The target is a ComEA family DNA-binding protein from Staphylococcus, possibly just one domain of it.

Target sequence: MIYVPKKGEATSAQGITPSLSNQDSQKQPINLNLAQESDLVEVPGIGPSKAQSIIAYRDEKGGFKSVEDLKEIKGIGEKTFEKLKDYFTV

Starting binder: PPKFERREPKNLSRYELYYYVDELQTALYEADTREELRAAVDAMREVRRYLDERGEFDRFVRNGGGGARQAFLDYEEADRRLNQ

Computed backbone of the complex, before any changes:
Amino acid sequence: MIYVPKKGEATSAQGITPSLSNQDSQKQPINLNLAQESDLVEVPGIGPSKAQSIIAYRDEKGGFKSVEDLKEIKGIGEKTFEKLKDYFTV
Amino acid sequence: PPKFERREPKNLSRYELYYYVDELQTALYEADTREELRAAVDAMREVRRYLDERGEFDRFVRNGGGGARQAFLDYEEADRRLNQ
């Protein structure tokens, strides 16, 4: 007999939903509207130039509406976007 | 024509060198021709040699986060393709 958990009640009582430590957050999508430069440079393929461009775009446009907005940033074309897109969310 | 401005590593501060490496990585990804790819590879090779001659490559990569390490991995892959 295999234990079958019903309806994700694992999160209800003091049973906190799994907390991701800050050290593990590198595997979580990074929210483009909330990220700091220090978060962005942890992404493979993003150095300080791309990180600052992302922040400048966010500041100029008032935020990202979607992850695809990355392609509007100078220096992030289709090929660069395809390598980066899965690291991010909005 | 190359998609980046060629710089001399000896003329860059450490901070500027991280920016340059990041821009070179973009040039590697966005190259549309073999000539453009070779230009970016040649520039990155010069940076790598500069760091190696000073014994600074490992520290540079370690301190550069995900960007610097991936940039040199991408350079090595592109260099291999150009030599085939």
């Amino acid at each position: 007999m295999i234990y079958v958990p019903k309806k994700g009640e694992a999160t209800s009582a003091q049973g906190i939903t799994p907390s991701l430590s800050n050290q593990d957050s590198q595997k979580q999508p990074i929210n483009l509207n909330l990220a700091q430069e220090s978060d962005l440079v942890e992404v493979p393929g993003i150095g300080p130039s791309k990180a600052q461009s992302i922040i400048a775009y966010r500041d100029e446009k008032g935020g990202f509406k979607s992850v695809e907005d990355l392609k509007e940033i100078k220096g992030i074309g289709e090929k660069t976007f395809e390598k980066l897109k899965d690291y991010f969310t909005v | 024509p190359p998609k980046f401005e060629r710089r001399e590593p000896k003329n860059l501060s450490r901070y500027e060198l991280y920016y340059y490496v990041d821009e070179l990585q973009t040039a590697l990804y966005e190259a549309d021709t073999r000539e453009e790819l070779r230009a970016a590879v040649d520039a990155m090779r010069e940076v790598r040699r500069y760091l190696d001659e000073r014994g600074e490559f490992d520290r540079f990569v370690r301190n550069g986060g995900g960007g610097a390490r991936q940039a040199f991995l991408d350079y090595e892959e592109a260099d291999r393709r150009l030599n085939q």

Every structure and binding outcome here is computed, not measured.

## Step 1

Is E23D/Q25H/E30R predicted to bind better than, worse than, or the same as the starting baseline?

Prediction: Far worse, with no reliable pose. In the baseline's first helix, E23 only grazes target S49, but Q25 hydrogen-bonds to target K50, and E30 to the backbone of target G77 and T80. Backbone NH groups suit a carboxylate, so arginine at 30 is a plausible cause, though not an isolated one.

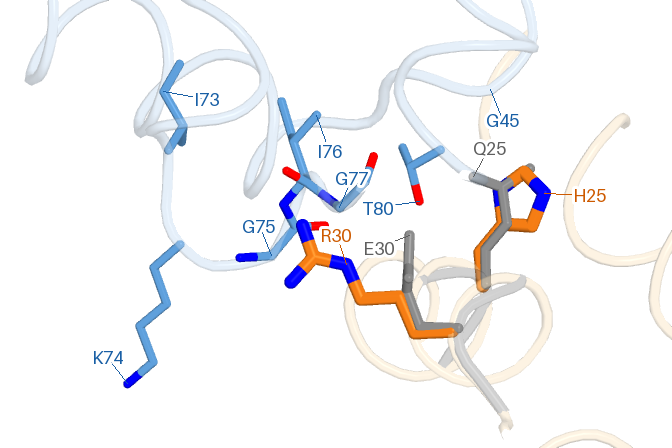
E30R and Q25H overlaid on the earlier pose near target G45, G77 and T80, with old side chains gray, new ones orange and target residues blue. Dashes in these pictures mark polar contacts in a single prediction; a bond that most other predictions lack is treated as absent in the text.

## Step 2

Y18Q/D22F/G66V would impair recognition of the target. True?

Prediction: True, severely; no dependable complex forms. Binder D22 hydrogen-bonds to the backbone of target G47, S49 and K50 and forms a salt bridge with K50. Phenylalanine can do neither. Y18's packing on target P48 and G66's backbone bond to target V41 may also suffer.

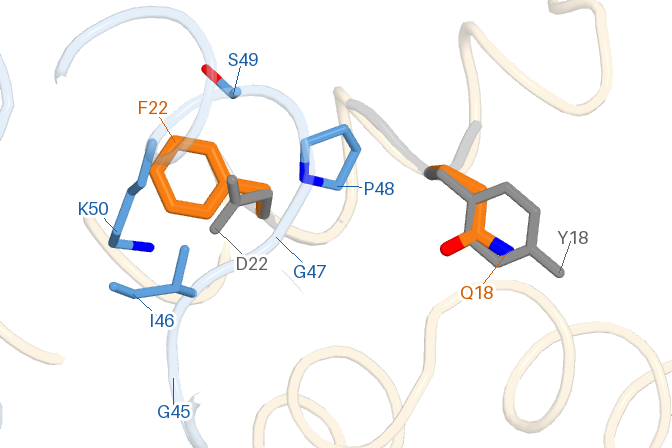
D22F and Y18Q overlaid on the earlier pose, by target G45 to K50.

## Step 3

Up, down or flat: predicted binding after E23N/Q25Y/Y29Q?

Prediction: About flat, so the baseline stays. N23 gains a hydrogen bond to target S49, while Y25 still rests on target G45 but loses the bond to K50. Q29 trades packing on target K83 for a hydrogen bond to T80, and binder D74 now pairs with K83. Gains and losses may cancel.

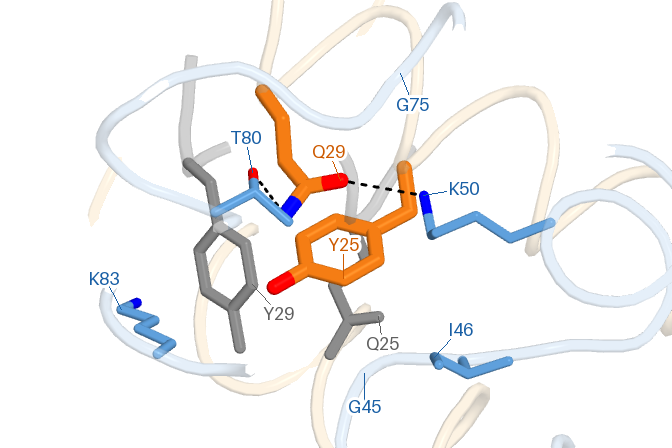
Y29Q and Q25Y with target G45, K50, T80 and K83.

## Step 4

Should D22Q/G67A bind better, worse or the same?

Prediction: Far worse; the binder cannot be placed reliably. Glutamine at 22 can hydrogen-bond but lacks the charge to pair with target K50. Alanine adds a methyl where G67, in the fourth helix, skims target V41 and G45 to G47. The lost charge is the likelier cause.

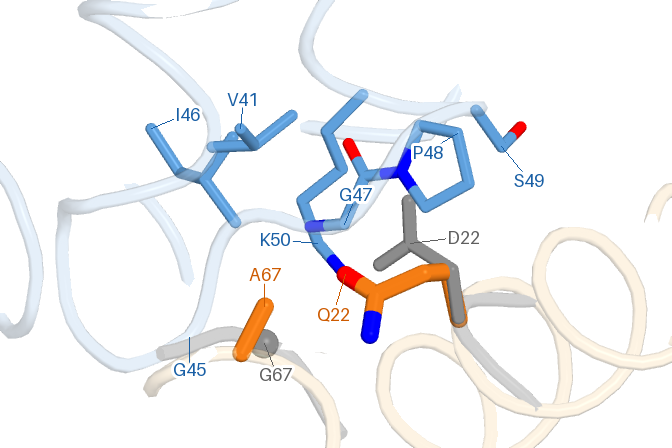
D22Q and G67A overlaid on the earlier pose, near target V41 and G45 to K50.

## Step 5

Y29W/V61L/G67W would impair recognition. True?

Prediction: Not true; recognition improves, and this becomes the baseline. W29 keeps tyrosine's packing on target T80 and K83 and extends to G45 and L84. W67 lies against target I46, G47 and P48, where glycine offered almost nothing, while Y18 leaves P48. Position 61 makes no lasting contact either way. The broad rings probably help by burying more surface, though their shares cannot be separated.

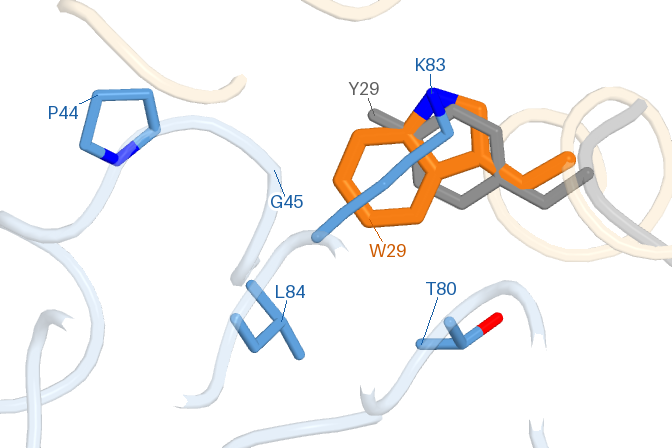
Y29W among target P44, G45, T80, K83 and L84.

## Step 6

Up, down or flat: predicted binding after Y19S/D22L/T26H?

Prediction: Sharply down, with no trustworthy pose. Serine lacks the ring that Y19 lays on target P48 and S49, and is probably too short to reach Q52. Leucine removes the charge at 22, and histidine replaces the T26 hydroxyl that bonds to target K50. Any of these could matter.

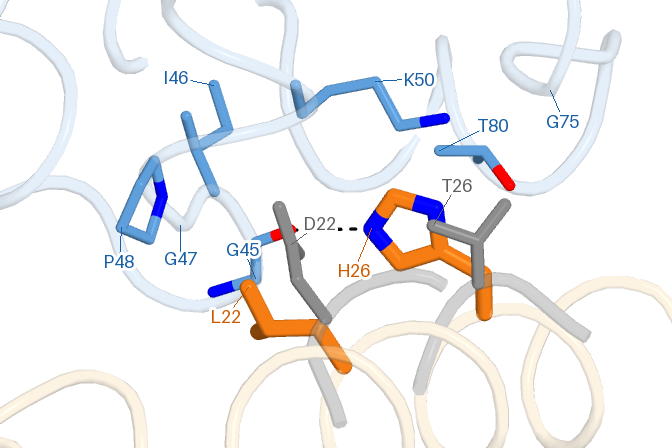
D22L and T26H near target G47, P48, K50 and G75.

## Step 7

Is W29E/W67S expected to be better than, worse than, or the same as the baseline?

Prediction: Far worse; no convincing complex emerges. The binder loses both the ring on target G45, T80, K83 and L84 and the ring on I46 to P48. Lost packing may not be the whole story, since the starting design docks without either tryptophan. A charge near target L84 may add a penalty.

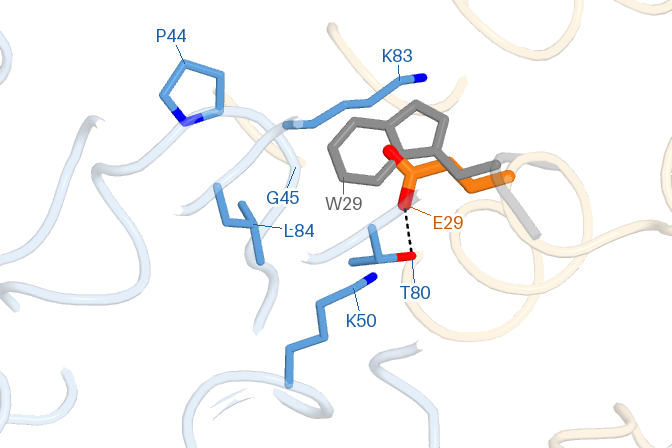
W29E beside target P44, G45, T80, K83 and L84.

## Step 8

D22E/A39E would impair recognition. True?

Prediction: Not true; recognition improves greatly, giving a new baseline. E22 keeps the bonds to the backbone of target G47, S49 and K50, and the K50 salt bridge. Binder Q25 switches from target K50 to the G45 backbone, and G66 bonds to target V41 and E42. Position 39, in the second helix, has no persistent contact, so the longer acid may be letting the binder settle better, although it is not tested alone.

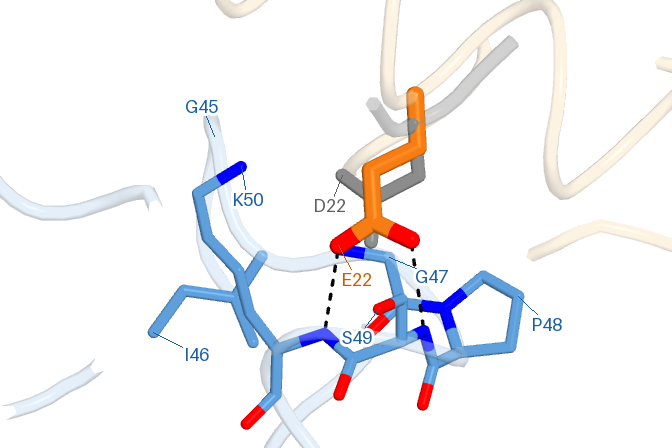
D22E against target G45 to K50.

## Step 9

Up, down or flat: predicted binding after Y19R/E22N/E30V?

Prediction: Steeply down, and the pose becomes uncertain. Both acids that grip the target's backbone disappear, E22 at G47, S49 and K50, and E30 at G77 and T80. Arginine also replaces the ring on target P48, bringing positive charge toward a lysine-rich face that probably disfavors it.

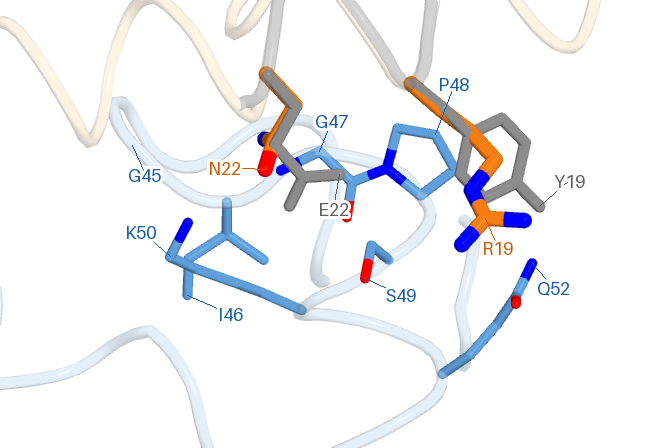
E22N and Y19R overlaid on the earlier pose, near target G47 to K50 and Q52.

## Step 10

Should Y19R/E30Y/Q70M bind better, worse or the same?

Prediction: Far worse, without a reliable placement. E22 remains, so it is evidently not enough on its own. Tyrosine at 30 is a poor stand-in for a carboxylate at target G77 and T80, but the loss of Y19, or of Q70's packing on target P44, could also contribute.

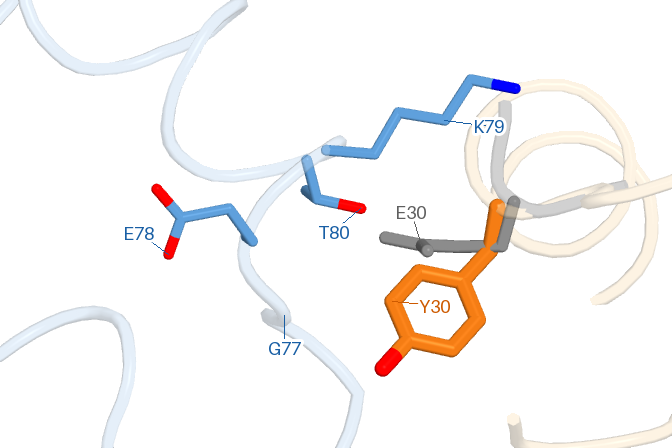
E30Y beside target G77, E78, K79 and T80.

## Step 11

E22D/W29Y would impair recognition. True?

Prediction: True, and by a wide margin. Both positions revert to their starting residues. D22 still holds the target's backbone and K50, but Y29 covers only target T80 and K83, giving up P44, G45 and L84. The bonds from Q25 to target G45 and from G66 to target V41 and E42 vanish too. E22 and W29 thus matter, singly or together.

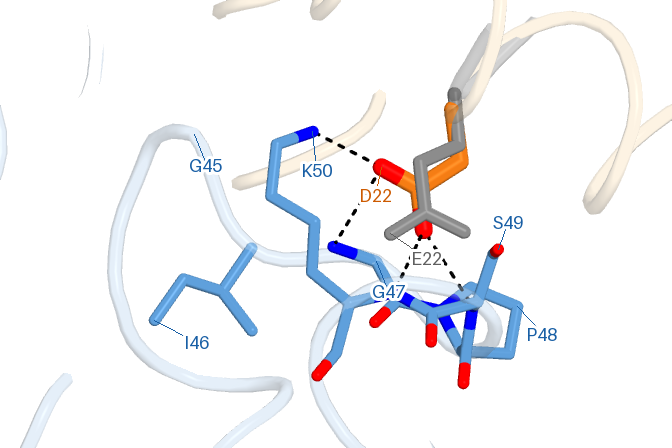
E22D against target G45 to K50.

## Step 12

Up, down or flat: predicted binding after T26V/A31I/G66R?

Prediction: Far down. Valine resembles threonine in shape but has no hydroxyl for target K50. I31, in a loop, only brushes target K79, to which A31's backbone had bonded. R66 packs on target E42 but forfeits glycine's backbone bonds to V41 and E42. These close polar contacts seem to need small residues.

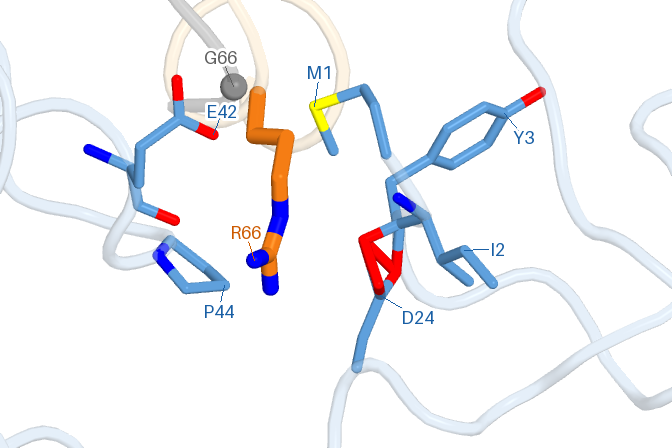
G66R near target E42 and P44, with the old binder overlaid on the new pose.

## Step 13

Is E23D/R34K predicted to be better than, worse than, or the same as the baseline?

Prediction: About the same, so the baseline stands. Both substitutions preserve charge, and neither position has a lasting target contact before or after. That E23D is tolerated here points toward Q25H or E30R as the trouble in step 1.

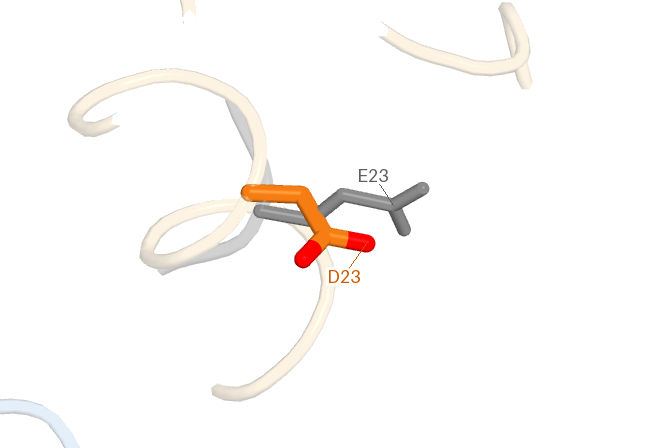
E23D, with no target residue close enough to draw.

## Step 14

E23D/R38E would impair recognition. True?

Prediction: Not true; recognition stays roughly steady, and neither substitution is kept. Position 38, in the second helix, is off the interface like 23, which probably explains why even a charge reversal matters so little.

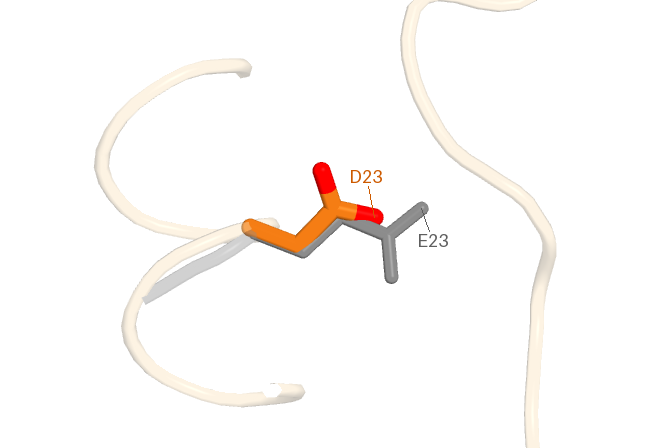
E23D, with no target residue in drawing range.

## Step 15

Up, down or flat: predicted binding after E23D/D79E?

Prediction: Essentially flat, leaving the baseline in place. Binder position 79, in the fourth helix, makes no regular contact as either acid, and nor does 23. Acid length seems unimportant away from the target.

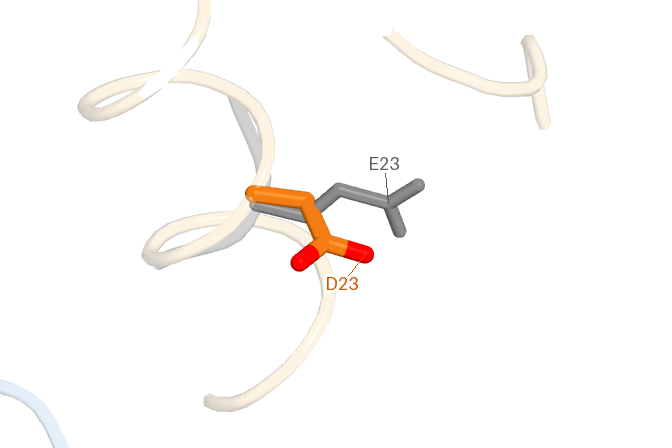
E23D, shown without any nearby target residue.

## Step 16

Should Y19I/W29I bind better, worse or the same?

Prediction: Far worse. I19 still packs on target P48 and S49 but cannot hydrogen-bond to Q52. I29 touches target K79, T80 and K83 but misses P44, G45 and L84, and Q25 loses its bond to target G45. Hydrophobicity alone apparently cannot replace the rings' reach and the tyrosine hydroxyl.

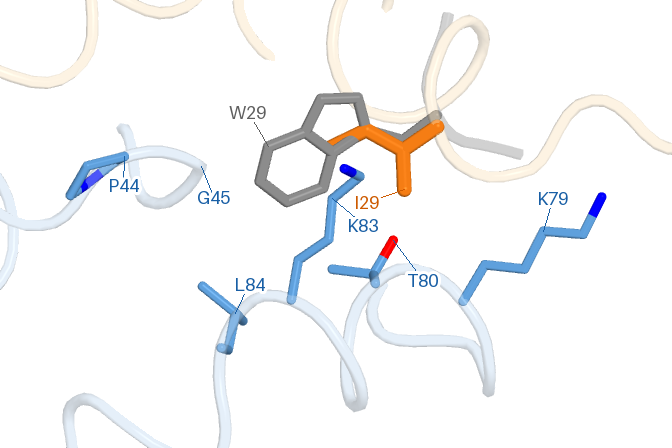
W29I with target P44, G45, K79, T80, K83 and L84.

## What the predictions favor

The best design is the step 8 baseline, carrying D22E/Y29W/A39E/V61L/G67W. It is predicted to bind far better than the start, with a confidently modelled interface.

Final binder: PPKFERREPKNLSRYELYYYVEELQTALWEADTREELREAVDAMREVRRYLDERGEFDRFLRNGGGWARQAFLDYEEADRRLNQ

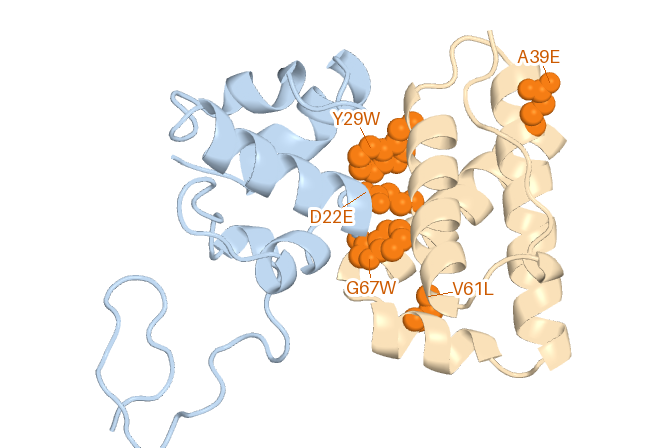
The final complex, with the target pale blue, the binder pale orange and side chains changed from the start as orange spheres.

The predictions favor acids at binder positions 22 and 30, facing the target's backbone at G47 to K50 and at G77 and T80. Glutamate appears preferable at 22. They also favor broad rings: W29 across target P44, G45, T80, K83 and L84, W67 on V41 and I46 to P48, and Y19 on P48 and S49 with its hydroxyl bonded to Q52.

Around these, small binder residues keep close polar contacts: T26 with target K50, A31 with K79, and G66 with V41 and E42. Binder D32 adds a salt bridge to target K79, Q25 bonds to G45, and Q70 rests on P44. Positions 23, 34, 38 and 79 tolerate the substitutions tried.

The models argue against losing either acid, replacing Y19, shrinking the tryptophans of the final design, or adding bulk at 26, 31 and 66. Since substitutions always come in groups, each single-position preference remains an inference.